# Substitutions in a nanobody directed at a BppU N-terminal domain-containing protein

Target, a bacterial BppU N-terminal domain-containing protein: MKPAKTKLTIFQGATFRKRFTWYSPGGTQPIDLTGCTARMQVRLEIDDPAVLLDLTTENGGITLGGVAGTVDLLVSDTDTSHISWDTGVFDLEIKFANGDVVRMVYGPVVVSPEVTRSA

Starting binder, a 121-residue nanobody (VHH): QVQLVESGGALVQPGGSLRLSCAASGFTLSSYDVRWYRQAPGKEREWVAGIDGGDGGTSYEDSVEGRFTISRDDARNTVYLQMNSLKPEDTAVYYCAAHESPLLPGSKSYWGQGTQVTVSS

Predicted starting complex, target first:
């Protein structure tokens, strides 16, 4: 299964929310995510050892929708306000109950800086 | 010792109200993003409401907006979830979690053990 490519745009100082719905081939049935976990990391480049963002089902950055096949990303406005980088790359992996790990989506991340700041 | 403890779950009739508490010891809740989640029998855990660290910005899942209110008492190091107009579909174990900002490897997340809310006639 080939991961989808997409671009994420984060506005510094604003809450970032993004919903993906993952469909089986043919596009009519959501993939059941019951019992799955997920992880998304952002880096400056694929080979960069530094992780800029680490979203998981365990740390509240990702919430899975079970039979609905939804993957909800959440980065709080507190987190986005502290972002110091302007571009990066991400991928998002789903771990199934049987232990299989599948890359669902990948691509660039762009951060739009805020002008208005509290401090 | 670090702890996050939920309380206030009970059996209530439809249309009733409950107030859940999420009390922290060993760390300061106001510097963490606090989220309420719930898990109904046979379903995945879902996000319900959140209050952000620092400025206290609040957010709600669509099905509870207007019925639930999240708040924080910094003096008591406690977050509350006021639940009004409860419906049978609100029946779940409710979990409180505190997530350290920013979300990086090594950032801490603390989870409570949950409190049962049952809405039944």
């Amino acid at each position: 299964m080939k991961p989808a490519k997409t671009k994420l745009t984060i506005f510094q100082g604003a809450t970032f929310r993004k919903r993906f719905t993952w469909y089986s081939p043919g596009g009519t049935q959501p993939i059941d995510l019951t019992g799955c976990t997920a992880r998304m990391q952002v880096r400056l480049e694929i080979d960069d050892p530094a992780v800029l963002l680490d979203l998981t089902t365990e740390n509240g950055g990702i919430t899975l929708g079970g039979v609905a096949g939804t993957v909800d990303l959440l980065v709080s406005d507190t987190d986005t306000s502290h972002i110091s980088w302007d571009t990066g790359v991400f991928d998002l992996e789903i771990k199934f109950a049987n232990g299989d790990v599948v890359r669902m989506v990948y691509g660039p991340v762009v951060v739009s800086p805020e002008v208005t700041r509290s401090a | 010792q670090v702890q996050l403890v939920e309380s206030g779950g009970a059996l209530v009739q439809p249309g009733g109200s409950l107030r859940l508490s999420c009390a922290a010891s060993g760390f300061t809740l106001s510097s963490y993003d606090v989220r309420w989640y719930r898990q109904a029998p046979g379903k995945e855990r879902e996000w319900v409401a959140g209050i952000d660290g620092g400025d206290g910005g609040t957010s709600y899942e669509d099905s509870v907006e207007g019925r639930f209110t999240i708040s924080r008492d910094d003096a008591r190091n406690t977050v509350y979830l006021q639940m009004n107009s409860l419906k049978p579909e609100d029946t779940a174990v409710y979990y409180c979690a505190a997530h350290e900002s920013p979300l990086l490897p090594g950032s801490k997340s603390y989870w409570g053990q949950g409190t049962q809310v049952t809405v039944s006639s």

The site on the target includes strand residues R17, L52 to L55 and L74, loop residues T57 to G60 and S76, and helical residues D77 to D79 and H82. Numbering runs sequentially along each chain and follows no antibody scheme.

All structures and all effects of sequence changes are computed predictions, not measurements. Each candidate is built from the running best, initially the starting design, and compared with it.

## 1. G57N

G57 lies in CDR2 of the binder, and its contacts are unknown because the starting design cannot be placed reliably on the target. The G57N variant is predicted to perform about on par with the running best. Its placement is also uncertain, and the added amide is not carried forward.

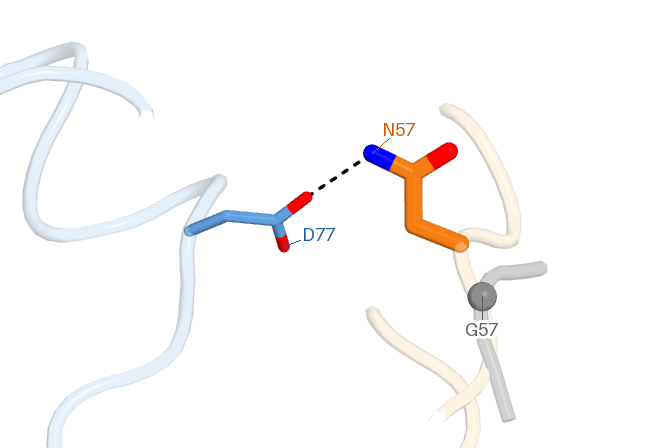
G57N near target D77, with the old residue in gray, the new side chain in orange and the target in blue. Here and below, any dashes link polar atoms that lie close in one sampled model; some don't hold up in repeat predictions, and the text doesn't count them.

## 2. D55N

D55N replaces an acid in CDR2, which has no assignable partner, with a neutral amide of similar shape. Here the substitution lowers predicted binding. No dependable pose emerges to explain the loss, and the starting design stays in place.

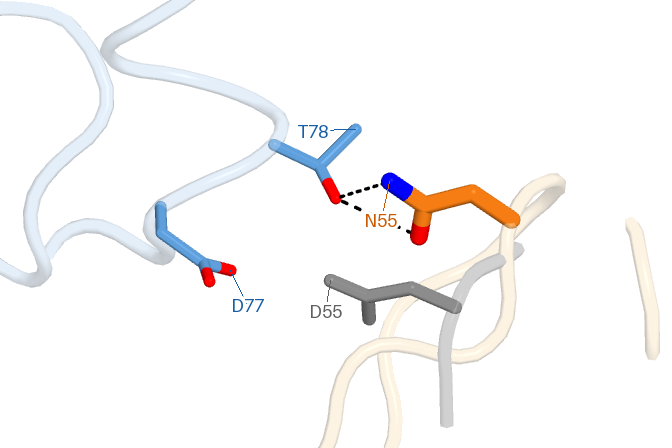
D55N, shown with target D77 and T78.

## 3. H99F+L103V

This candidate puts a nonpolar ring at position 99 and a shorter, β-branched side chain at 103, both CDR3 positions with undefined contacts. The pair is estimated to diminish binding. The complex remains uncertain, so there is no structural basis for blaming either substitution, and both are dropped.

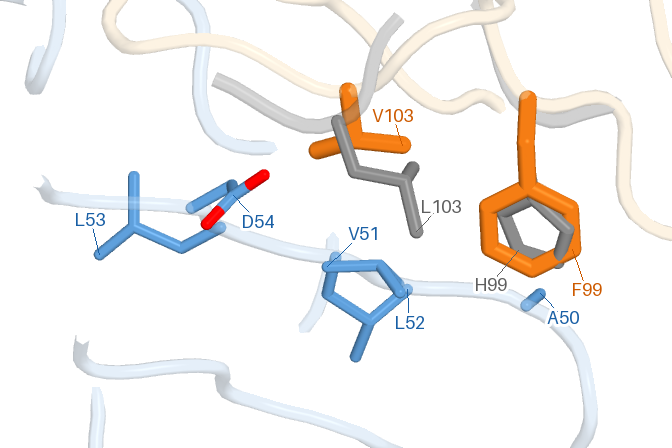
H99F+L103V beside target A50 to D54, with the old binder laid onto the new pose.

## 4. L103V

L103V now appears alone, shortening the same CDR3 leucine by one carbon. If it is introduced, the predicted verdict for binding is impairment. It could therefore account for some of the loss in candidate 3, although no trustworthy contacts show why. Leucine is retained.

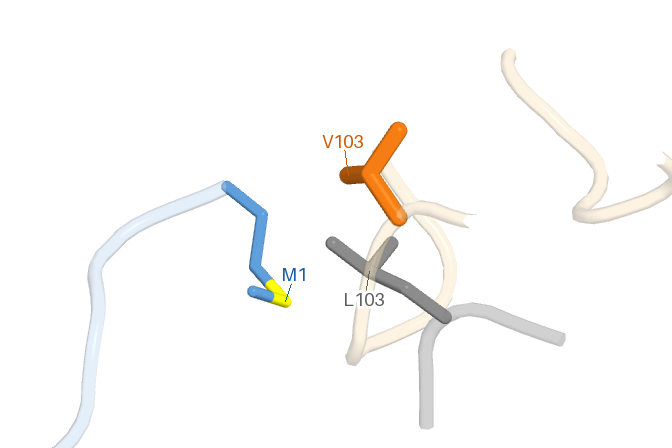
L103V near target M1, with the old binder superposed on the new pose.

## 5. R35W+L103N

R35W trades a positive charge in CDR1 for a large aromatic ring, and L103N makes the CDR3 leucine polar. Neither original residue has a known partner. With this pair, predicted binding goes down. The nanobody still lacks a settled orientation, the two effects cannot be separated, and neither substitution is kept.

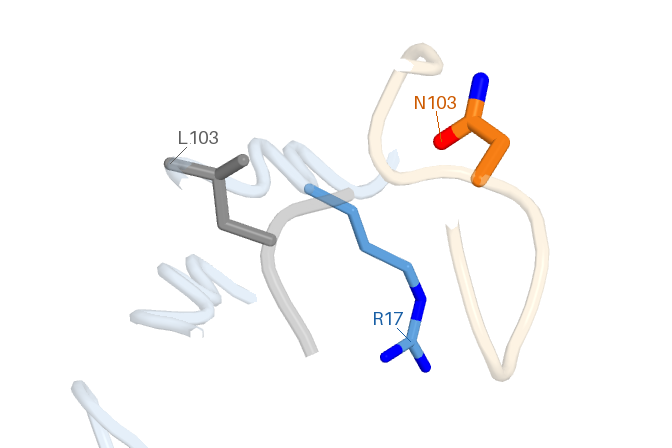
L103N near target R17, with the old binder laid onto the new pose.

## 6. D55H+P105K

D55H removes the CDR2 acid, while P105K replaces a rigid CDR3 proline with a flexible, positively charged residue. The earlier contacts of both are undetermined. What the pair does, in the prediction, is reduce binding. Without a reliable pose the cause stays open, and the starting design remains the running best.

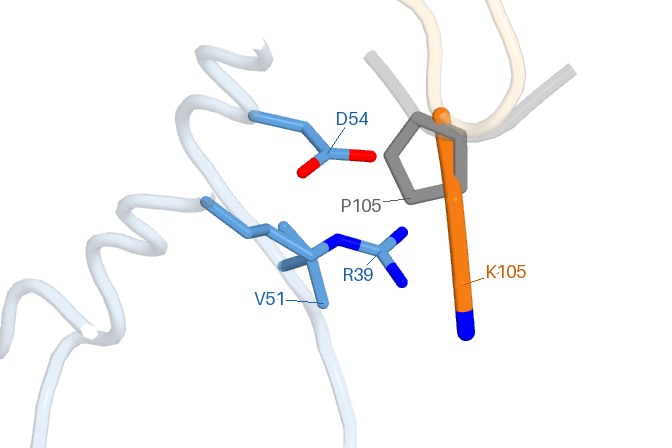
P105K, shown with target R39, V51 and D54.

## 7. D33R+D55N

D33R reverses a charge in CDR1 and D55N neutralizes one in CDR2, again at positions with no established contacts. Against the target, this variant is predicted to perform better, and it becomes the running best.

The nanobody now adopts a well-defined pose, in which R33 forms a salt bridge with target D79 and N55 makes no consistent contact. Because D55N alone is unfavorable in candidate 2, the arginine is the likely source of the gain. A positive side chain plausibly suits this acidic helix better than an aspartate does.

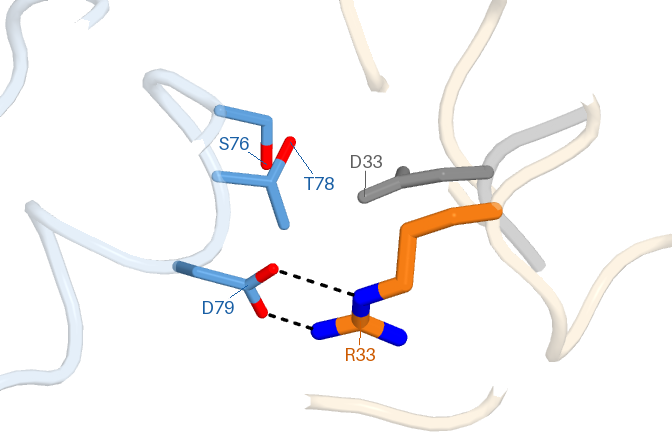
D33R, shown with target S76, T78 and D79.

## 8. S101N+S109I

Two CDR3 serines change: S101 hydrogen-bonds to target D79, and S109 to the backbone of target E58. Here S101N+S109I sharply lowers predicted binding, and the defined pose is lost. Isoleucine has no hydroxyl to donate a hydrogen bond, and asparagine may be too long to reproduce the serine's geometry. Either or both could be responsible, and both serines stay.

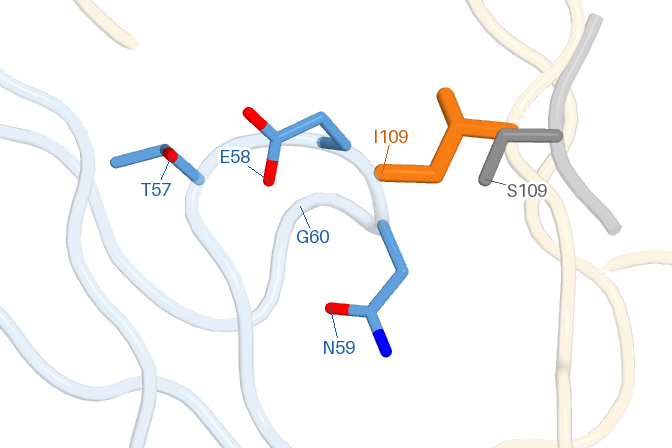
S109I beside target T57 to G60, with the variant laid onto the earlier design's pose.

## 9. D52L+G106R

D52 in CDR2 hydrogen-bonds to target S76 and T78 and rests against T78, despite the nearby negative charge of target D77. G106 in CDR3 only grazes target D54. The pair is estimated to diminish binding greatly, and the nanobody can no longer be placed with confidence.

Leucine would relieve the charge repulsion but give up the hydrogen bonds, while arginine adds bulk where the loop may need glycine. Their separate effects are unknown, and neither is carried forward.

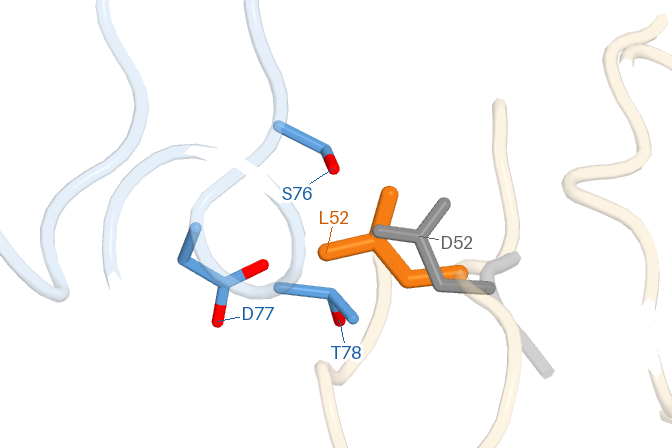
D52L beside target S76, D77 and T78, with the variant superposed on the earlier design's pose.

## 10. S59L

S59 in CDR2 makes only marginal contact with target R17. If S59L is introduced, the predicted verdict for binding is a large improvement. L59 packs against target L74, and the binder's framework residue W47 now does so too. The leucine probably completes a small hydrophobic cluster that serine is too short and polar to support. The running best becomes D33R+D55N+S59L.

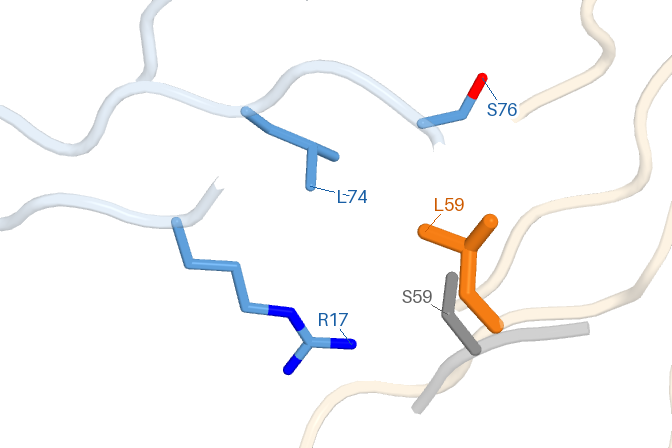
S59L, shown with target R17, L74 and S76.

## 11. R33Y+L103V

R33 in CDR1 supplies the salt bridge to target D79, and L103 in CDR3 lies against target D79, H82 and I83. With R33Y+L103V, predicted binding goes down steeply, and no reliable pose remains.

Tyrosine cannot replace the charge pairing, and valine may not reach as far across the target surface. L103V is also unfavorable in the starting design, but its share of this loss is unknown. Both substitutions are discarded.

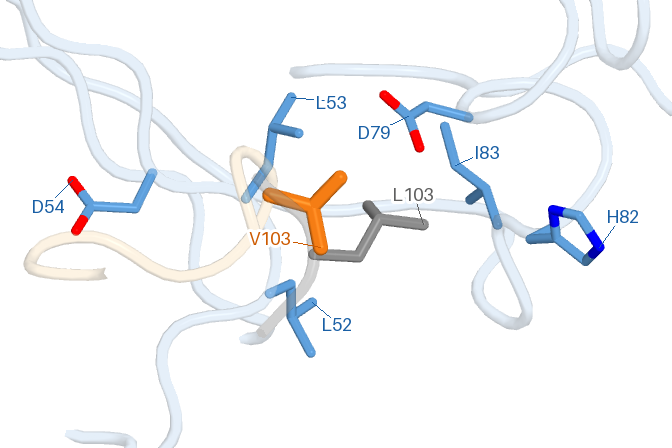
L103V among target L52 to D54, D79, H82 and I83, with the variant laid onto the earlier design's pose.

## 12. P102Y

P102 in CDR3 nestles against target L53, L55 and D79, and its backbone hydrogen-bonds to that of target D54. What P102Y does is greatly reduce predicted binding.

The backbone bond survives. The tyrosine contacts target L55, N59, G60, G61 and V75 and hydrogen-bonds to the G60 backbone. However, it lacks the proline's packing with L53 and D79, and binder L103 also loses contact with D79. The larger ring seems to disturb a fit that its new contacts cannot make up for, so proline stays.

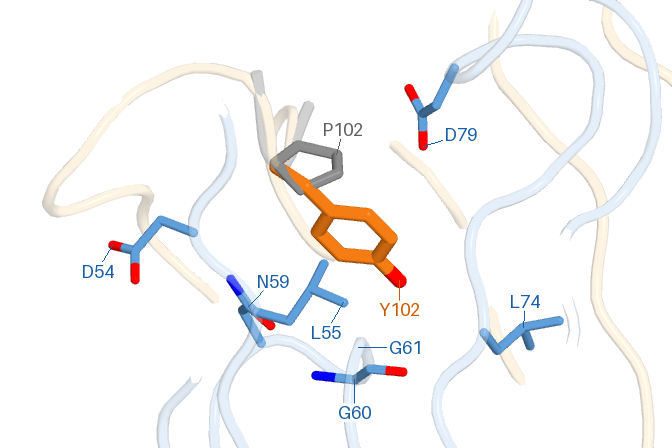
P102Y, shown with target D54, L55, N59 to G61, L74 and D79.

## 13. L59R

L59R puts a charged side chain in place of the CDR2 leucine that covers target L74. The variant is predicted to perform far worse than the running best. R59 sits close to target R17, binder W47 loses its packing with L74, and the backbone of binder Y60 loses its hydrogen bond to R17. Repulsion between the arginines and breakup of the hydrophobic cluster are the likely causes. L59 is retained.

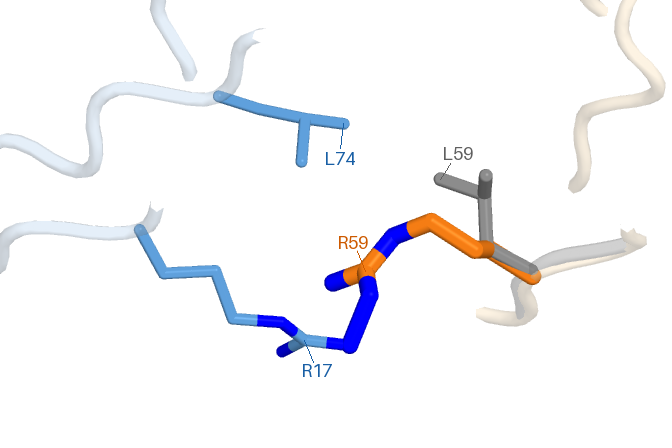
L59R beside target R17 and L74, with the old binder laid onto the new pose.

## 14. G56T

G56 in CDR2 lightly brushes target T78. Here G56T lowers predicted binding. The threonine finds no stable partner, and binder L59 loses its contact with target L74. A β-branched residue may alter a loop conformation that glycine allows, with effects reaching three positions along the chain. The substitution is not kept.

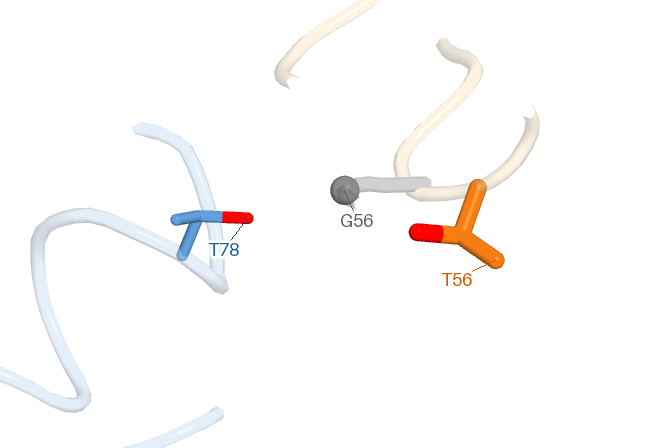
G56T, shown with target T78.

## 15. G57N

G57N returns, now in a design where this CDR2 glycine sits at the edge of contact with target T78. It is estimated to leave binding about unchanged.

N57 hydrogen-bonds to target D77, and binder N55 gains a hydrogen bond to T78. Meanwhile, in CDR3, S101 loses its hydrogen bond to target D79 and L103 loses its packing with that residue. Gains in one loop appear to offset losses in the other, and the running best keeps G57.

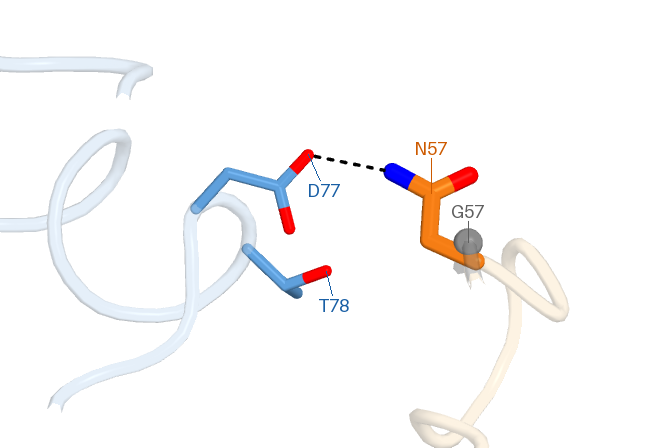
G57N, shown with target D77 and T78.

## 16. P102R

P102R places a long, charged side chain where the CDR3 proline meets target L53, L55 and D79 and pairs with the D54 backbone. If it is introduced, the predicted verdict for binding is severe impairment, and the pose becomes uncertain. Taken with P102Y, this suggests that the position depends on proline's compact shape or its rigid backbone, even with target acids nearby. Proline is again retained.

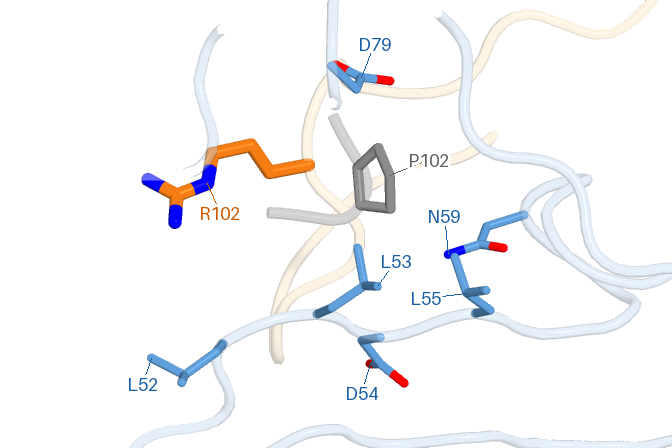
P102R among target L52 to L55, N59 and D79, with the variant superposed on the earlier design's pose.

## 17. S107G

S107 in CDR3 has only a glancing contact with target N59. With S107G, predicted binding goes up, and the substitution is carried forward. G107 has no persistent target partner, so contacts do not explain the gain. Glycine may let the loop adopt its bound shape with less strain.

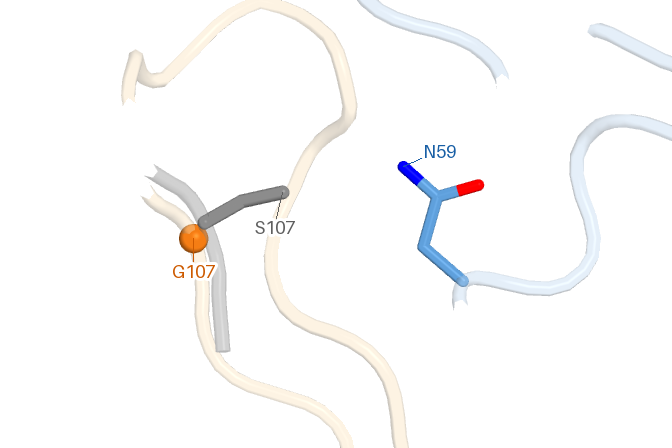
S107G, shown with target N59.

## The resulting design

The overall best is D33R+D55N+S59L+S107G. It is predicted to bind far better than the starting design, and its interface is modelled with confidence.

Final sequence: QVQLVESGGALVQPGGSLRLSCAASGFTLSSYRVRWYRQAPGKEREWVAGIDGGNGGTLYEDSVEGRFTISRDDARNTVYLQMNSLKPEDTAVYYCAAHESPLLPGGKSYWGQGTQVTVSS

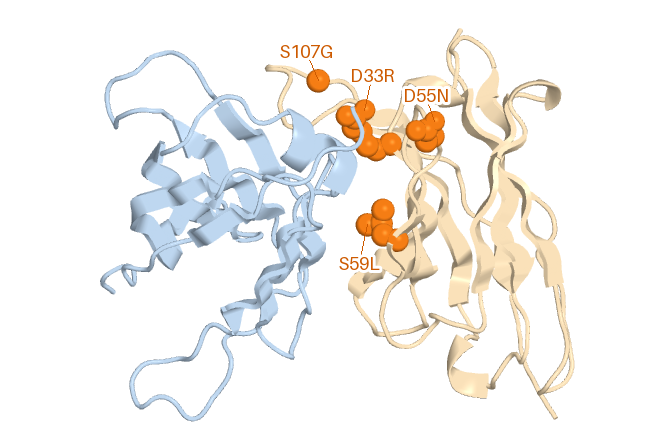
The whole final complex, with the target in pale blue, the binder in pale orange and the side chains that differ from the start as orange spheres.

## What the target wants from a binder

The predictions favor a positive charge and short hydrogen-bonding groups facing the target's acidic helix. Binder R33 forms a salt bridge with target D79, and S101 hydrogen-bonds to the same acid. Binder D52 hydrogen-bonds to target S76 and T78 despite lying near D77 and D79. Candidates that replace R33, S101 or D52 fare far worse, although each carries a second substitution.

They also favor well-fitted nonpolar side chains at two patches. Binder L59 and W47 cover target L74, and leucine at 59 does far better than serine or arginine. In CDR3, P102 fits against target L53 and L55 and pairs with the D54 backbone, while L103 reaches target L53, D79, H82 and I83.

Further modelled contacts surround these patches, though none is tested in isolation. Target R17 forms a salt bridge with binder D62 and a hydrogen bond with the Y60 backbone. Binder H99 and W111 hydrogen-bond to the backbones of target N59 and E58, respectively, and binder E44 rests against target T34, G65 and G66.

Glycine is preferred over threonine at binder position 56 and over serine at 107, possibly for reasons of loop shape. The predictions argue against bulky residues at 102, a positive charge at 59 beside target R17, and shortening L103 to valine. New hydrogen bonds bring no predicted benefit in the candidates that give up existing contacts with target D79.